# A minibinder against a type VI secretion protein

The starting design is a 63-residue minibinder that lays two helices against a type VI secretion protein from unclassified Alphaproteobacteria.

Target sequence: MLRATAPLVAISAMLSLACAPANARDCGTWNASMQELEEGRAMVASVCSDDDGGLSYLEARCFPPGLNIRFVPRDDGDYNNFKGDLIFETEQYHRLVFVTYEGLDGAFAAYLPFGHPAIEMMKGGKSIIVSAEGGTVPARSFKLGGTRQALEKLEKSCQR

Starting design: MTEEEIKEVEEFFQFAYNKQKENGDKSIDEVKENAEYAAEYKGYSVEMTREGDKLKFKFEKLK

The predicted pose of the binder on its target:
Amino acid sequence: MLRATAPLVAISAMLSLACAPANARDCGTWNASMQELEEGRAMVASVCSDDDGGLSYLEARCFPPGLNIRFVPRDDGDYNNFKGDLIFETEQYHRLVFVTYEGLDGAFAAYLPFGHPAIEMMKGGKSIIVSAEGGTVPARSFKLGGTRQALEKLEKSCQR
Amino acid sequence: MTEEEIKEVEEFFQFAYNKQKENGDKSIDEVKENAEYAAEYKGYSVEMTREGDKLKFKFEKLK
């Protein structure tokens, strides 16, 4: 019973070393940074959710004169042709945001002009919950730390 | 608002409308509300009308 037993501890140690140096996604604070998108390098402001261990995210991209707000719940649902409202809810505010599902990215996408109340509400408060009425889309919670700085940096980069 | 800014706003809302138009009258009302927010952000009011699938906009400086 002792043959072919490479210690799993050694394999685990190697995996731990491989994971340690990565810039792990920080779900505690929004970040705005240049990223490689299909259309080229562009600034993206984003945060992940601790609800699923950082897999789901909420992000904003330039789409002048506004932002493309993208909610990616990283679930296994089939949302082809989804068009409807998501609920964006903070401690102070509750708003319906019209989205369409973009299946290539698994994203519920909204296209909102600069200054839109749903954008501005994310610039304050502690957390936001994104959900759908009746639970048709999984709810995810996102922290709002650093959102004002990240979104305003993004907005400035869009209006050059 | 400059001519370029007006064109940019019109293209944005035409795009948003085209993505949403199969959602019926609700989507045109949402586009109109969002246009009002965008105009107010720049210090303007806006009147939006639709001719078929083409959106038309008139901006007026708030006073």
């Amino acid at each position: 019973m002792l043959r072919a037993t490479a210690p799993l501890v050694a394999i685990s140690a190697m995996l731990s070393l491989a994971c340690a140096p990565a810039n792990a996604r920080d779900c505690g604070t929004w970040n705005a940074s240049m990223q490689e998108l299909e259309e080229g390098r562009a600034m993206v402001a984003s945060v992940c959710s601790d609800d699923d261990g950082g897999l789901s995210y909420l992000e904003a991209r330039c789409f002048p004169p506004g932002l493309n707000i993208r909610f990616v719940p990283r679930d296994d649902g089939d949302y082809n042709n989804f068009k409807g409202d998501l609920i964006f809810e903070t401690e102070q505010y509750h708003r319906l945001v019209f989205v369409t599902y973009e299946g290539l990215d698994g994203a519920f996408a909204a296209y909102l002009p600069f200054g839109h109340p749903a954008i501005e509400m994310m610039k304050g408060g502690k957390s936001i919950i994104v959900s759908a009425e009746g639970g048709t889309v999984p709810a995810r919670s996102f922290k709002l730390g650093g959102t004002r700085q990240a979104l305003e940096k993004l907005e400035k980069s869009c209006q050059r | 608002m400059t001519e370029e800014e007006i064109k940019e706003v019109e293209e944005f809302f035409q795009f948003a409308y085209n993505k949403q138009k199969e959602n019926g009258d609700k989507s045109i009302d949402e586009v109109k509300e969002n246009a009002e927010y965008a105009a107010e952000y720049k210090g303007y009011s806006v009147e939006m009308t639709r001719e078929g699938d083409k959106l038309k906009f008139k901006f007026e400086k708030l006073k």

Every structure and binding outcome here is a prediction from a computed model, not a measurement.

On the binder's first helix, Phe12 nestles among target Phe63, Pro65, Gly66, Tyr111, Leu112 and Pro113, flanked by binder Phe13 and Phe15. Farther along, binder Lys19 and Glu22 form salt bridges. The second helix runs past target Asp85 and Phe98 to the stretch from Pro113 to Pro117.

## 1. Lys19 to Leu

In the Lys19 to Leu mutant, the binder's predicted hold on the target is stronger. Lysine at this first-helix position pairs with target Glu102 and rests against Tyr111. Leucine gives up the salt bridge, keeps Tyr111 and adds target Thr100, suggesting that compact nonpolar packing can replace a charge pair here. Binder Glu8 and Asn34 also gain packing, against target Pro65 and His116 respectively. Leu19 is carried forward.

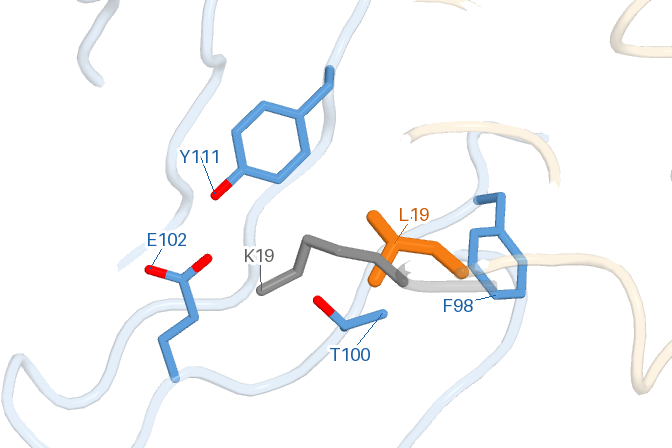
Lys19 (gray) to Leu (orange), with target Phe98, Thr100, Glu102 and Tyr111 in blue. Here and below, any dashes link polar atoms that lie close in one sampled model; the text counts only contacts that most of the models share.

## 2. Gln20 to Val

The Gln20 to Val mutant's engagement with the target is predicted to fade relative to the best design so far. Both side chains lie against target Phe98, but the surroundings shift: binder Glu22 loses its salt bridge to target Lys83, while binder Leu19 gains a backbone hydrogen bond to that lysine and binder Asn23 meets Phe98. Valine branches close to the backbone and may suit the helix less well. Gln20 stays.

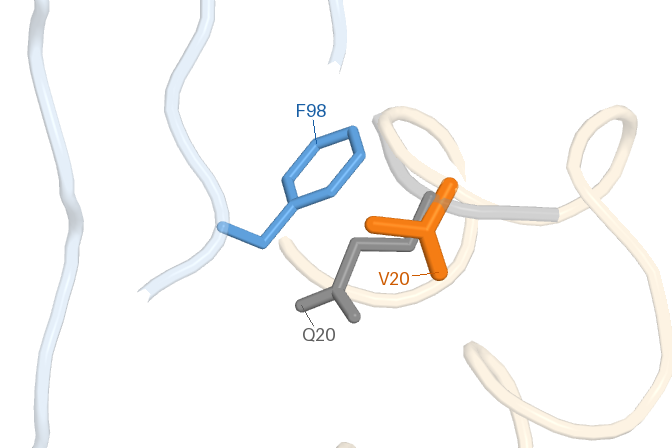
Gln20 to Val, beside target Phe98.

## 3. Glu30 to Ile

Predicted binding deteriorates sharply after Glu30 to Ile. This second-helix glutamate sits near the like charge of target Asp85. Isoleucine removes the charge, yet the mutant cannot be placed reliably on the target, so no contacts explain the loss. Glu30 is retained.

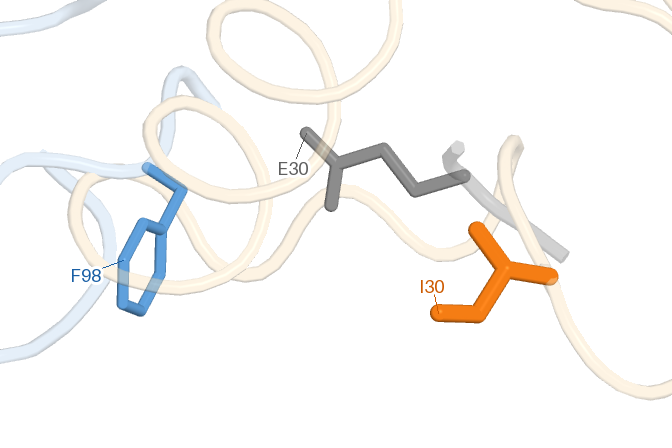
Glu30 to Ile, overlaid on the earlier pose, with target Phe98.

## 4. Glu30 to Tyr

With Glu30 changed to Tyr, the binder's computed hold is essentially unchanged. Tyrosine removes the negative charge near target Asp85, leans on target Phe98 and hydrogen-bonds to its backbone. These favorable-looking contacts bring no clear gain, and the mutation is not adopted.

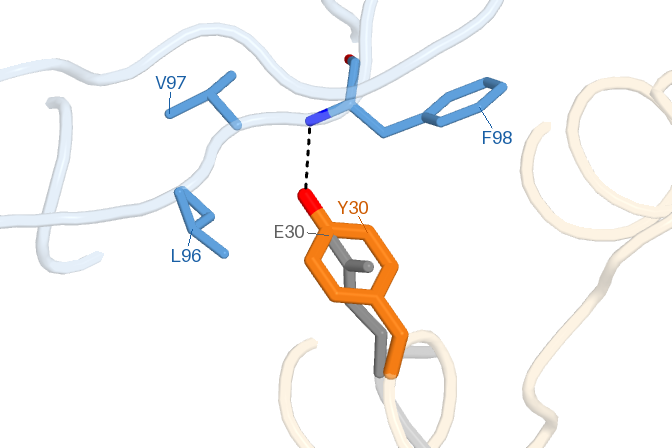
Glu30 to Tyr, with target Leu96, Val97 and Phe98.

## 5. Asn34 to Tyr

The Asn34 to Tyr mutant's engagement is expected to fall steeply. From the second helix, asparagine fits against target Pro113 and His116 and hydrogen-bonds to the histidine. The mutant has no dependable bound arrangement; a large ring may be unable to reproduce that close polar fit. Asn34 stays.

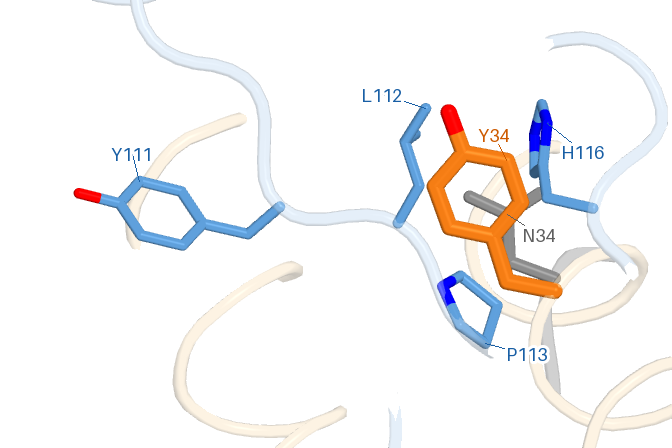
Asn34 to Tyr, with target Tyr111, Leu112, Pro113 and His116.

## 6. Tyr37 to Asn

Modeled binding is far poorer after Tyr37 to Asn. The tyrosine, on the second helix, covers target Pro117, a common pairing of aromatic and proline rings. Small, polar asparagine probably cannot supply that surface, although the mutant's placement is uncertain. Tyr37 is kept.

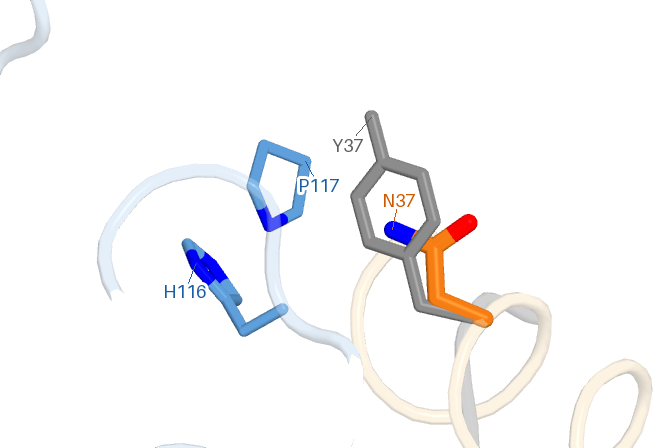
Tyr37 to Asn, overlaid on the earlier pose, with target His116 and Pro117.

## 7. Glu22 to Asp

In the Glu22 to Asp mutant, the predicted hold is stronger. The shorter acid loses the salt bridge to target Lys83 and makes no lasting contact of its own, while the backbone of binder Leu19 gains a hydrogen bond to that lysine. The same exchange accompanies the weaker Val20 mutant, so it cannot fully explain the gain. Asp22 joins Leu19 in the best design so far.

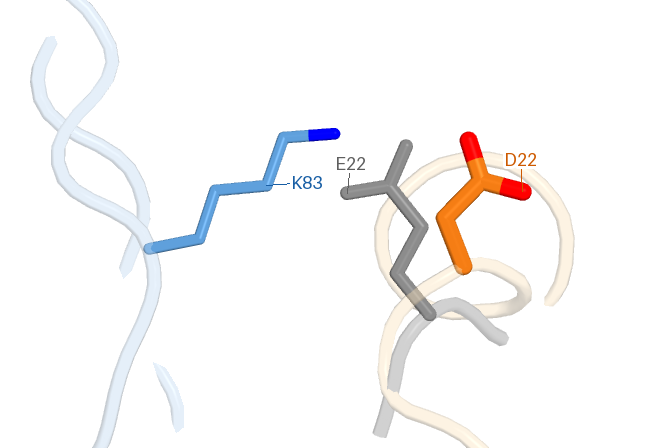
Glu22 to Asp, beside target Lys83.

## 8. Asn34 to Gln

The Asn34 to Gln mutant's engagement is predicted to fade greatly. Glutamine still touches target Pro113 and His116, but the hydrogen bond to the histidine disappears. One extra methylene apparently puts the amide out of register, and packing does not compensate. Asn34 remains.

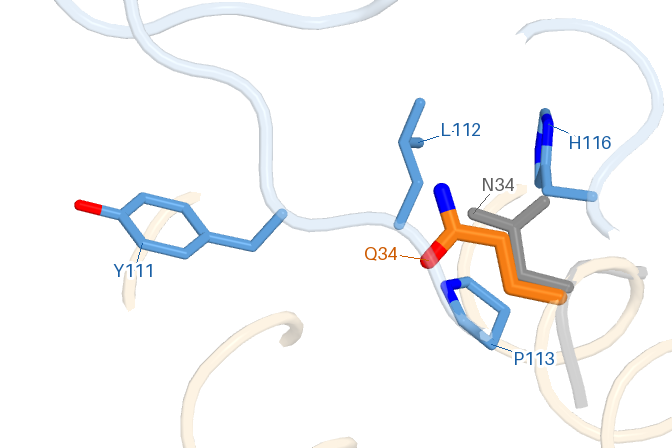
Asn34 to Gln, with target Tyr111, Leu112, Pro113 and His116.

## 9. Glu30 to Asn

Computed binding improves after Glu30 to Asn. Asparagine only grazes target Phe98, while binder Glu8 loses its contact with target Pro64 and binder Leu19 its hydrogen bond to target Lys83. Relief of repulsion from target Asp85 may help, but isoleucine and tyrosine also remove the charge without benefit, so a small polar replacement seems to matter. Asn30 is carried forward.

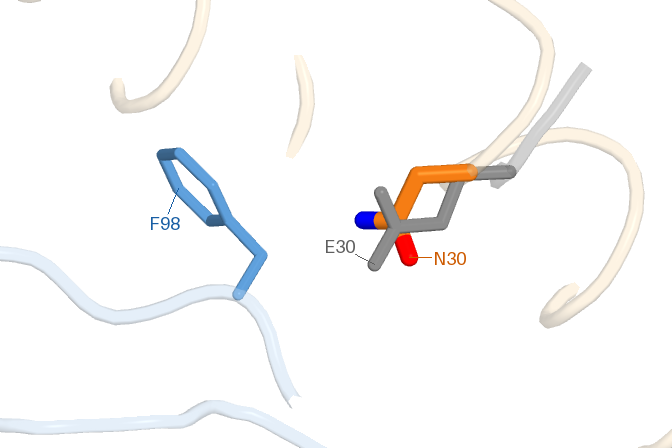
Glu30 to Asn, beside target Phe98.

## 10. Asn34 to Leu

With Asn34 changed to Leu, the binder's modeled hold is much weaker. Leucine roughly resembles asparagine in shape, but its side chain cannot hydrogen-bond to target His116. No trustworthy pose emerges, though the result fits a need for that bond. Asn34 is retained.

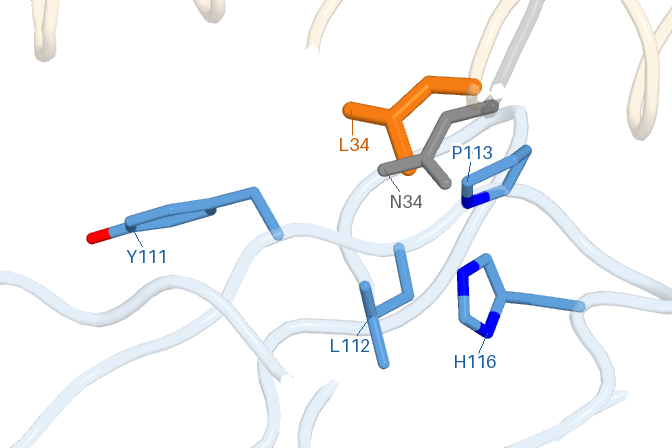
Asn34 to Leu, with target Tyr111, Leu112, Pro113 and His116.

## 11. Glu8 to Gln

The Glu8 to Gln mutant's engagement is expected to remain steady. Early in the first helix, glutamate merely brushes target Pro65, and glutamine brushes both Pro64 and Pro65. Binder Leu19 regains its backbone hydrogen bond to target Lys83. Charge seems to matter little at this edge of the interface, and Glu8 stays.

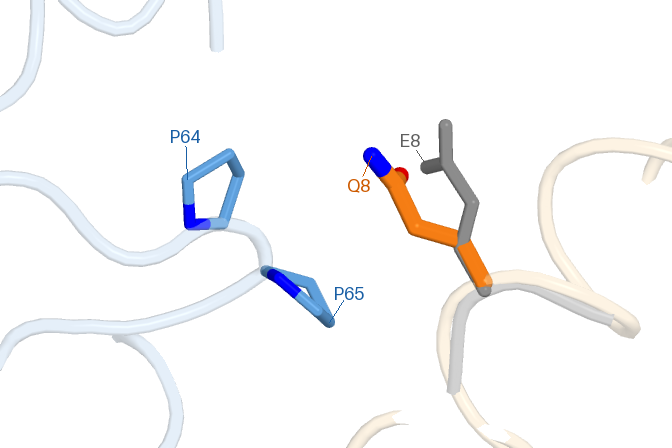
Glu8 to Gln, with target Pro64 and Pro65.

## 12. Phe15 to Ser

Predicted binding deteriorates severely after Phe15 to Ser. The phenylalanine reaches from the first helix to the rings of target Phe63 and Tyr111. Serine probably leaves this aromatic patch uncovered, though the model cannot settle how the mutant sits. Phe15 is kept.

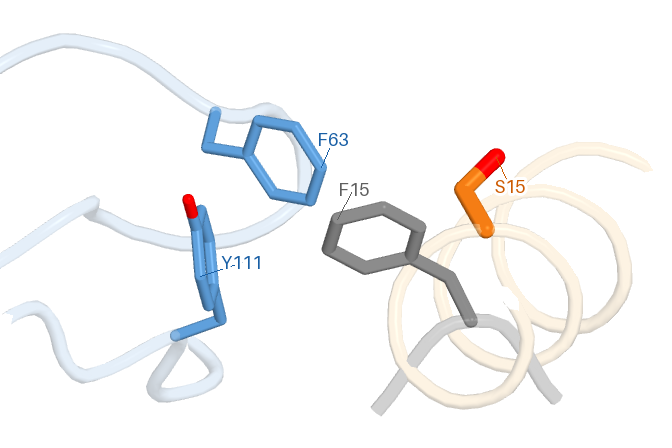
Phe15 to Ser, with target Phe63 and Tyr111.

## 13. Ala38 to Asp

In the Ala38 to Asp mutant, the computed hold is far weaker. Alanine's methyl group, on the second helix, rests on target Pro113. The mutant's position is unresolved, but a larger, charged group would plausibly crowd the proline and shed water without finding a partner. Ala38 stays.

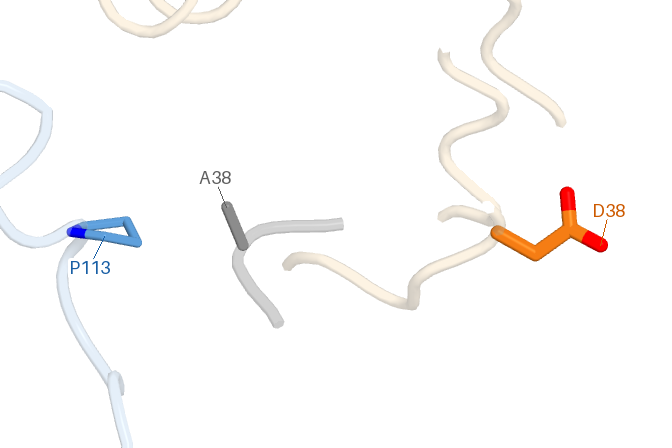
Ala38 to Asp, overlaid on the earlier pose, with target Pro113.

## 14. Leu19 to Phe

The Leu19 to Phe mutant's engagement is predicted to drop sharply. Leucine lies against target Tyr111, whereas phenylalanine yields no reliable complex. A rigid ring may not fit where the aliphatic chains of leucine and lysine do. Leu19 remains.

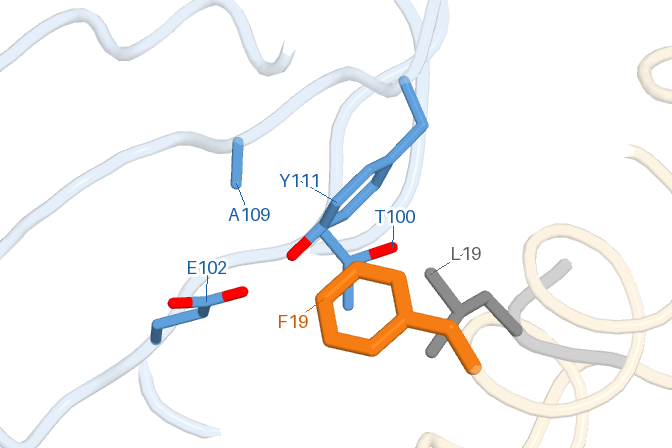
Leu19 to Phe, with target Thr100, Glu102, Ala109 and Tyr111.

## 15. Leu19 to Lys

Modeled binding remains comparable after Leu19 to Lys. The reversion restores the salt bridge to target Glu102 and keeps contact with Tyr111. Binder Asn23 also gains a hydrogen bond to the backbone of target Phe82, and binder Asn30 settles against target Phe98. Leucine's earlier advantage may therefore depend on context, since binder positions 22 and 30 have changed. The best design so far keeps Leu19.

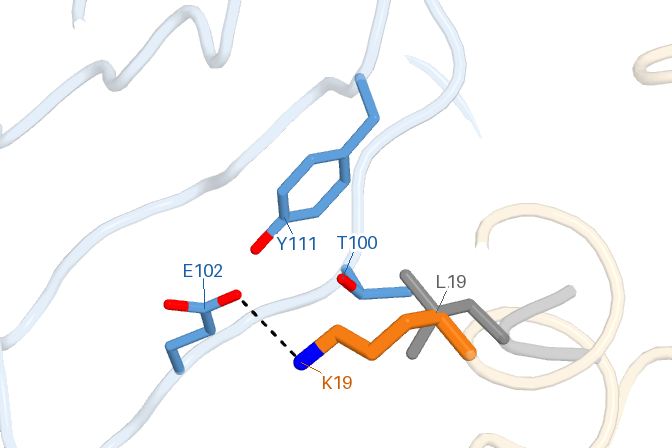
Leu19 to Lys, with target Thr100, Glu102 and Tyr111.

## 16. Asn23 to Gln

With Asn23 changed to Gln, the binder's predicted hold is stronger. Late in the first helix, asparagine only skims target Phe82, Lys83 and Thr100, whereas glutamine lies against target Phe98. Lys83 also gains a salt bridge with binder Asp22 and a hydrogen bond with the backbone of binder Leu19. The added reach may seat this end of the helix better. Gln23 is carried forward.

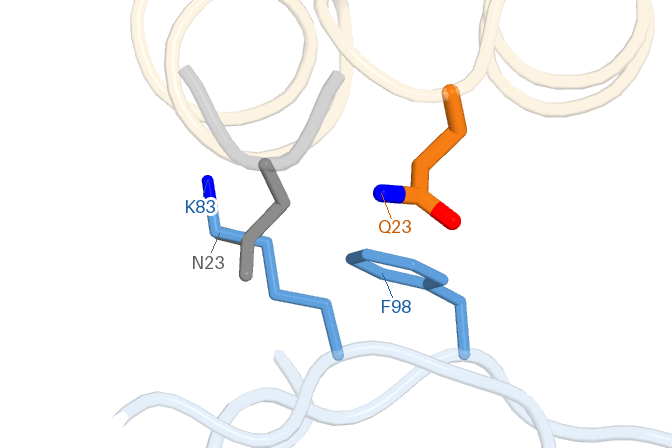
Asn23 to Gln, with the old binder overlaid on the new pose beside target Lys83 and Phe98.

## 17. Gln20 to Met

The Gln20 to Met mutant's engagement is expected to fade greatly. Glutamine rests on target Phe98, ordinarily a good partner for methionine, yet the mutant finds no convincing placement. Together with the valine result, this suggests that the polar amide matters, although the contacts do not show why. Gln20 stays.

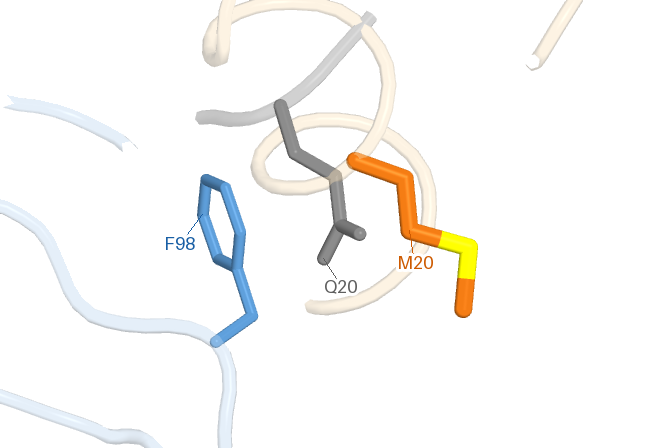
Gln20 to Met, overlaid on the earlier pose, with target Phe98.

## What the target wants

The best design overall combines Lys19 to Leu, Glu22 to Asp, Asn23 to Gln and Glu30 to Asn. It is predicted to bind far better than the start, and its interface is modeled with confidence.

Final design: MTEEEIKEVEEFFQFAYNLQKDQGDKSIDNVKENAEYAAEYKGYSVEMTREGDKLKFKFEKLK

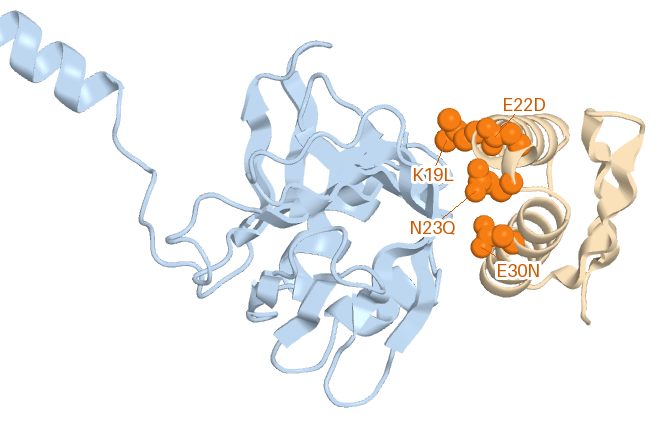
The final complex, with the target pale blue, the binder pale orange and the changed side chains as orange spheres.

The predictions favor a binder with aromatic cover for the target's rings and loops: Phe15 on target Phe63 and Tyr111, and Tyr37 on target His116 and Pro117. Binder Phe12, Phe13 and Tyr41 extend that cover, though no mutant tests them. Near target Pro113, the preference is for small Ala38 and for Asn34, whose amide reaches target His116.

Around target Phe98, the predictions favor neutral amides on the binder: glutamine at 20 and 23, and asparagine at 30. Position 22 does better with the shorter acid near target Lys83, position 19 takes leucine or, in the later context, lysine, and position 8 accepts glutamate or glutamine. They disfavor small polar residues at binder positions 15 and 37, aspartate at 38, phenylalanine at 19, isoleucine at 30, nonpolar replacements at 20, and every substitute tried for Asn34.